# Nanobody mutations at the surface of PhoU

Target, the phosphate-specific transport system accessory protein PhoU from Sneathia: MREKYDEKLNLLNDNLVKMGEMVKEQIANTIRILENQDKEIAKEILQNENDINSMEKNIERLCLNLILHEQPVAKDLRTISSAFKMIIDLERIGDHATDISEIILETKKTLKNIENFKNFIAMSNKTTEMITNSINAYINKDINLANLVIKSDDVVDDLFEKIKKEMIHLIKDTDEDGEKIIEDLLIAKYFERIGDHSVNIAEWAIFSITGEHKNSKIL

Starting nanobody: QLQLVETGGGLVKPGGSLRLSCVVSGFTLYLRALAWVRQAPGKELEWVSTINRSRGEIYYEDSVRGRFTISTDNAKNTLYLQMSSLKPEDTAVYYCARAFPGDPFNIRGMYPWGQGTQVTVSS

The site is mostly helical and rich in acidic residues, including PhoU's Glu49, Asp99, Glu102 and Glu106, with some hydrophobic and basic side chains nearby. Numbering runs sequentially along each chain, without an antibody scheme. All structures and binding effects here are computed and await experimental testing.

## Round 1: lysine in place of both Tyr30 and Pro101

Problem: Tyr30 in CDR1 rests against PhoU's Glu102 and Glu106; Pro101 in CDR3 grazes its Asp95 and Asp99. How do two lysines fare?

Solution: The variant scores below the parent sequence, here the starting nanobody. No reliable pose emerges, but adding positive charge near acids is apparently not enough.

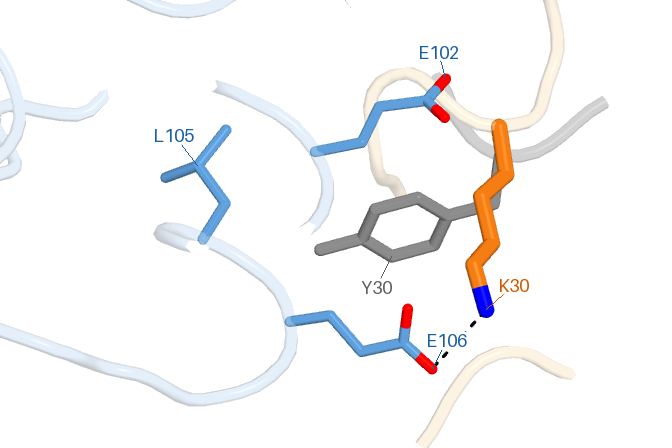
Lysine (orange) in place of Tyr30 (gray), with PhoU's Glu102, Leu105 and Glu106 (blue). Each close-up shows one of several predicted models, with close polar atoms joined by dashes; the discussion ignores those that don't recur across predictions.

## Round 2: threonine in place of Phe100, serine in place of Pro101

Problem: In CDR3, Phe100 lies against PhoU's Asp99, Glu102 and Ile103, while Pro101 makes only glancing contact. What do small polar replacements do?

Solution: They are predicted to destabilize the complex. The binding geometry is uncertain, and their effects cannot be separated.

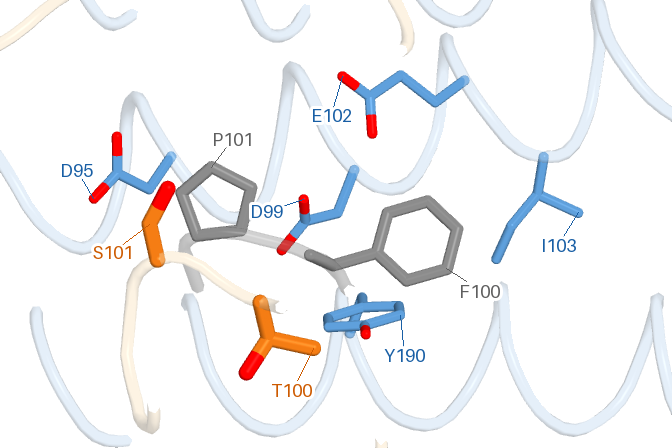
Threonine and serine in place of Phe100 and Pro101, with PhoU's Asp95, Asp99, Glu102 and Ile103.

## Round 3: asparagine in place of Phe100

Problem: What if only that ring changes, becoming an amide?

Solution: By the model, binding is less likely. The new contacts are unresolved, but asparagine probably cannot replace the ring's broad packing surface.

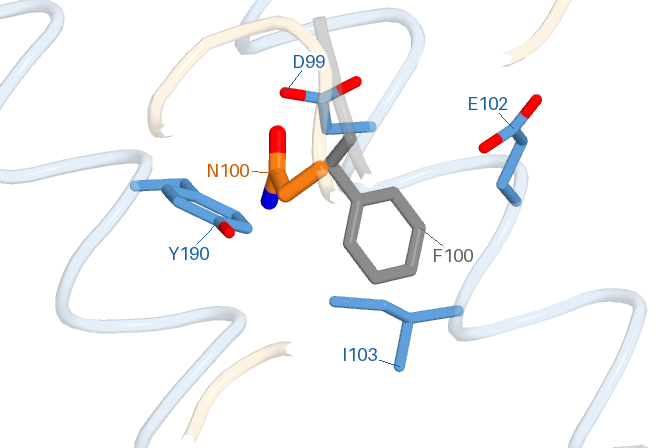
Asparagine in place of Phe100, overlaid on the parent pose with PhoU's Asp99, Glu102, Ile103 and Tyr190.

## Round 4: glycine in place of Phe100

Problem: What follows from removing the same side chain entirely?

Solution: Glycine scores below the parent sequence. It yields no dependable structure, though lost packing would explain this result too.

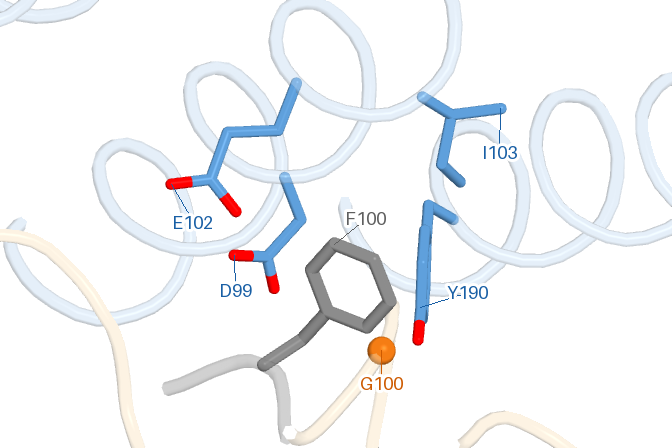
Glycine in place of Phe100, overlaid on the parent pose with PhoU's Asp99, Glu102, Ile103 and Tyr190.

## Round 5: tyrosine in place of Arg98

Problem: Arg98 in CDR3 forms a salt bridge with PhoU's Glu106. How does a neutral aromatic compare?

Solution: The mutation is predicted to destabilize the complex. Tyrosine's placement is unclear; losing the charge pair is a plausible cause.

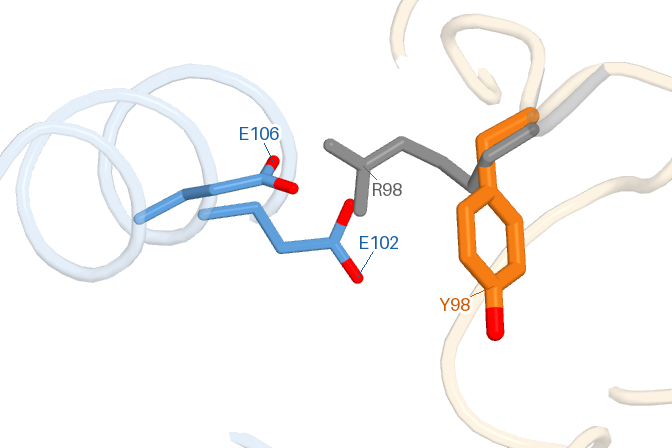
Tyrosine in place of Arg98, overlaid on the parent pose with PhoU's Glu102 and Glu106.

## Round 6: phenylalanine in place of Tyr30, arginine in place of Pro101

Problem: Tyr30 meets PhoU's Glu102 and Glu106, and Pro101 brushes its Asp95 and Asp99. What comes of removing a hydroxyl and adding a charge?

Solution: This variant is less likely to bind, by the model, with no trustworthy pose to explain why. Proline may help shape CDR3, but no mutation tests it alone.

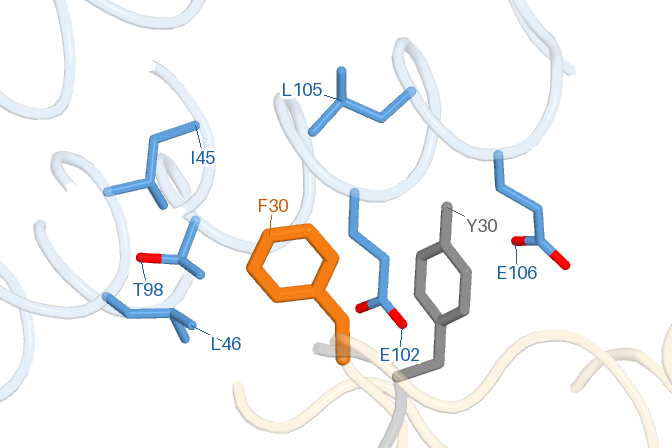
Phenylalanine in place of Tyr30, with PhoU's Ile45, Leu46, Glu102, Leu105 and Glu106.

## Round 7: isoleucine in place of Tyr30, lysine in place of Arg55

Problem: Tyr30 leans on PhoU's Glu102 and Glu106, while Arg55 in CDR2 pairs with its Glu56 and Glu91. How do a branched hydrocarbon and a different cation fare?

Solution: The pair scores far above the parent sequence and is carried forward. Ile30 nestles against PhoU's Ala42, Ile45, Leu46, Glu102 and Leu105. Lys55 bridges to the target's Glu91 and Asp95 and hydrogen-bonds to its Asn53, which loses a bond to the nanobody's Ser54 backbone. Hydrophobic packing and rearranged charge pairs may both contribute.

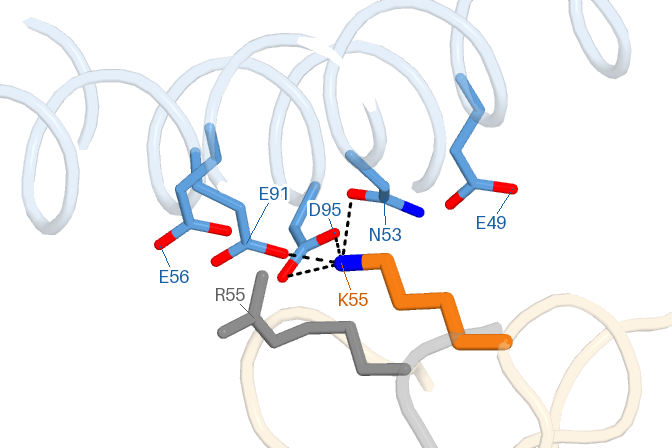
Lysine in place of Arg55, with PhoU's Glu49, Asn53, Glu56, Glu91 and Asp95.

## Round 8: glycine in place of Arg98

Problem: Arg98 now pairs with both Glu102 and Glu106 of PhoU. What does deleting its side chain do?

Solution: Binding becomes far less likely, by the model. The pose is uncertain, but as with tyrosine, the missing positive charge probably matters.

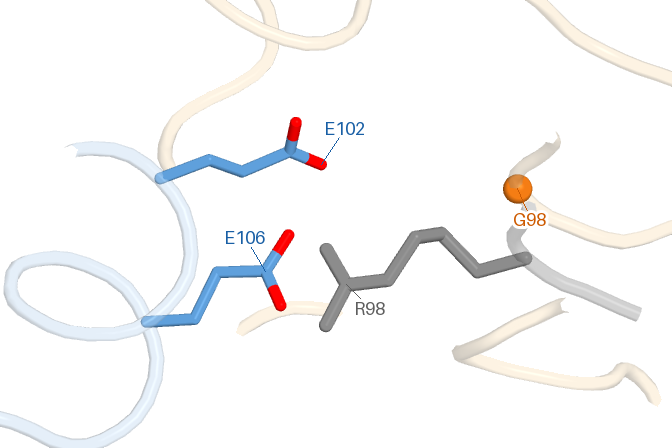
Glycine in place of Arg98, with PhoU's Glu102 and Glu106.

## Round 9: aspartate in place of Asn106

Problem: The nanobody's Asn106, in CDR3, just reaches PhoU's Arg193. How does an acid compare?

Solution: It is predicted to stabilize the complex and joins the parent sequence. Asp106 forms a salt bridge with that arginine, suggesting a gain from complementary charge at nearly unchanged size.

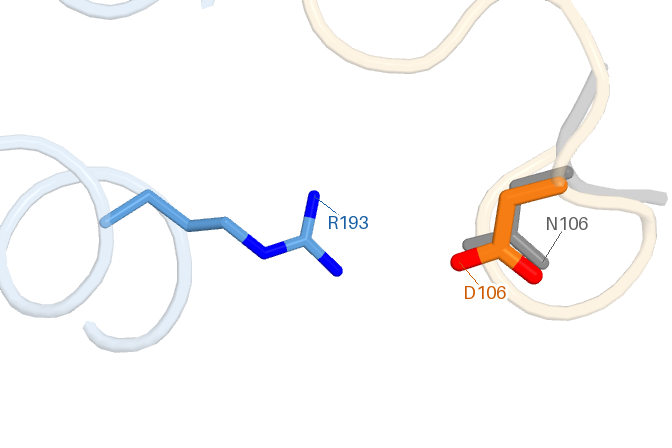
Aspartate in place of Asn106, with PhoU's Arg193.

## Round 10: proline in place of Ile30

Problem: Ile30 contacts PhoU's Ala42, Ile45, Leu46, Glu102 and Leu105. What happens with proline?

Solution: The variant scores below the parent sequence. Of those partners, proline keeps only Leu46, and the nanobody's Arg32 loses two hydrogen bonds while gaining a salt bridge. Reduced packing and a constrained backbone are likely reasons.

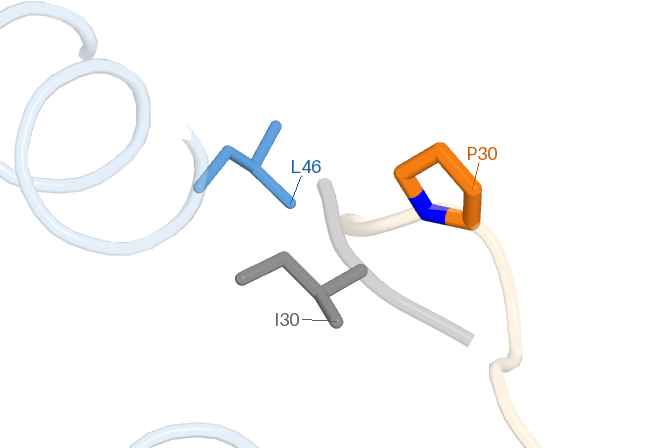
Proline in place of Ile30 near PhoU's Leu46, with the parent overlaid on the new pose.

## Round 11: tyrosine in place of Leu29, glutamate in place of Asp103

Problem: Leu29 in CDR1 touches PhoU's Lys39 and Ala42; Asp103 in CDR3 pairs with its Arg193. What do longer side chains do?

Solution: Together they make binding more likely, by the model, and both are kept. Tyr29 adds packing against PhoU's Asp38 and Leu105, plus hydrogen bonds with its Glu106 and Gln37 backbone. Glu103 lies against the target's His96 and bridges its Lys189 and Arg193. Extra reach may help at either position.

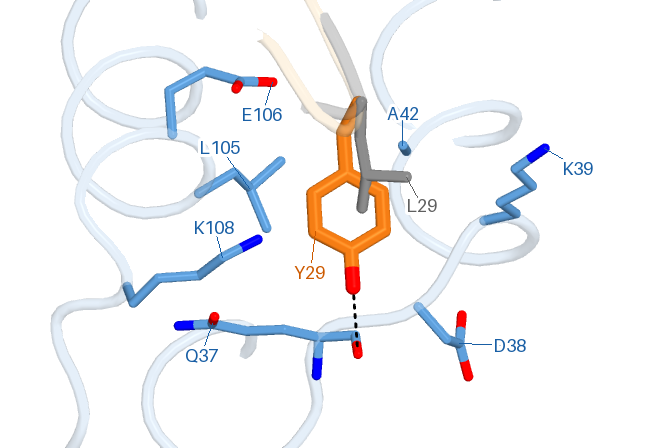
Tyrosine in place of Leu29, with PhoU's Gln37, Asp38, Lys39, Ala42, Leu105 and Glu106.

## Round 12: arginine in place of Phe27, lysine in place of Tyr29

Problem: Phe27 skims PhoU's Glu106, while Tyr29 covers its Asp38, Lys39, Ala42 and Leu105. How do two cations fare in CDR1?

Solution: They are predicted to destabilize the complex greatly. Arg27 sits against PhoU's Lys108, and Lys29 retains only faint contacts. Charge repulsion and lost packing could share responsibility.

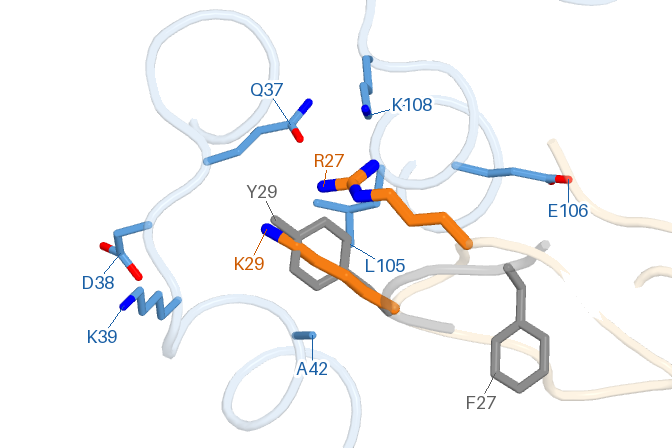
Arginine and lysine in place of Phe27 and Tyr29, with PhoU's Asp38, Ala42, Leu105, Glu106 and Lys108.

## Round 13: asparagine in place of Arg32

Problem: Arg32 in CDR1 bridges PhoU's Glu49, Asp99 and Glu102 and hydrogen-bonds to its Thr98 backbone. How does a short amide compare?

Solution: Asparagine scores far below the parent sequence. No convincing pose results; presumably it lacks the length and charge to engage three acids.

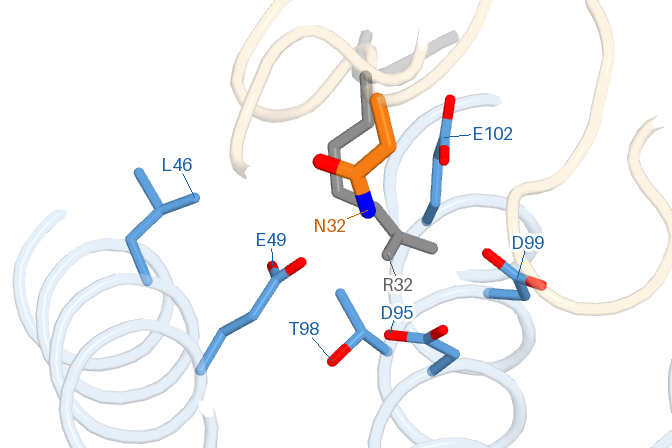
Asparagine in place of Arg32, with PhoU's Glu49, Thr98, Asp99 and Glu102.

## Round 14: aspartate in place of Thr28

Problem: Thr28 in CDR1 hydrogen-bonds to PhoU's Lys108 and, through its own backbone, to the target's Glu106. What does a negative charge do here?

Solution: By the model, the variant is less likely to bind. Asp28 holds no lasting contact, and neighboring Tyr29 loses packing, although the nanobody's Phe27 gains some. Repulsion from PhoU's Glu106 may shift the loop.

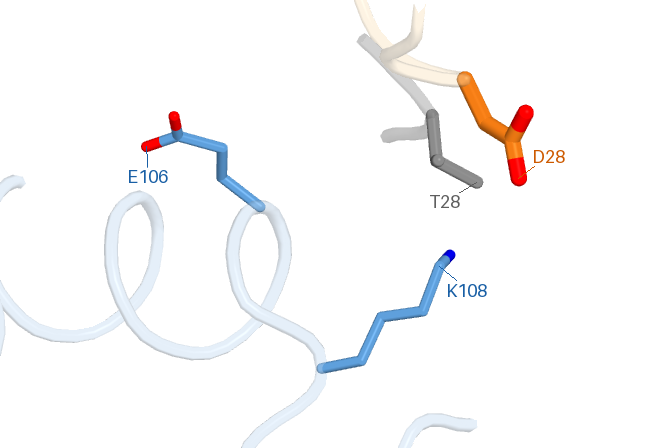
Aspartate in place of Thr28, with PhoU's Glu106 and Lys108.

## What PhoU wants from a binder

The best design comes from round 11 and scores far above the start, carrying Tyr29, Ile30, Lys55, Glu103 and Asp106.

Its sequence: QLQLVETGGGLVKPGGSLRLSCVVSGFTYILRALAWVRQAPGKELEWVSTINRSKGEIYYEDSVRGRFTISTDNAKNTLYLQMSSLKPEDTAVYYCARAFPGEPFDIRGMYPWGQGTQVTVSS

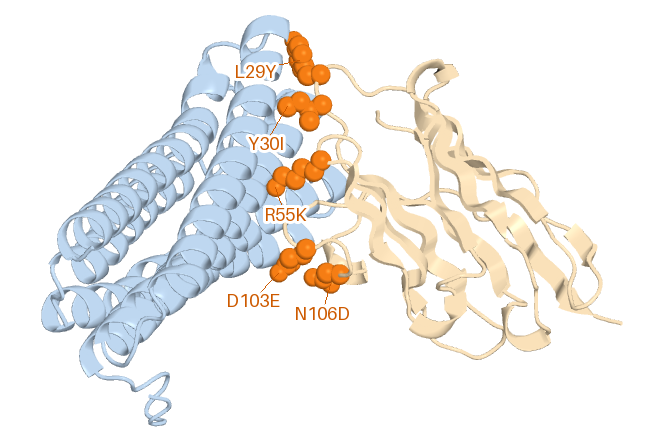
The final complex, with PhoU pale blue, the nanobody pale orange and side chains differing from the start as orange spheres.

The predictions favor binder arginines at 32 and 98 facing PhoU's acidic stretch, with phenylalanine packing at 100. They also favor isoleucine at 30 on the hydrophobic patch, tyrosine at 29 and lysine at 55, though each arrives in a paired mutation. Threonine at 28 supplies hydrogen bonds. Acids at binder positions 103 and 106 suit PhoU's Lys189 and Arg193; in the final model, Glu103 pairs with both and Asp106 with the lysine.

The predictions disfavor neutralizing either binder arginine, shrinking Phe100, or introducing proline at 30, aspartate at 28, or cations at 27 and 29 together. Charge appears most useful where it meets a specific partner without sacrificing packing.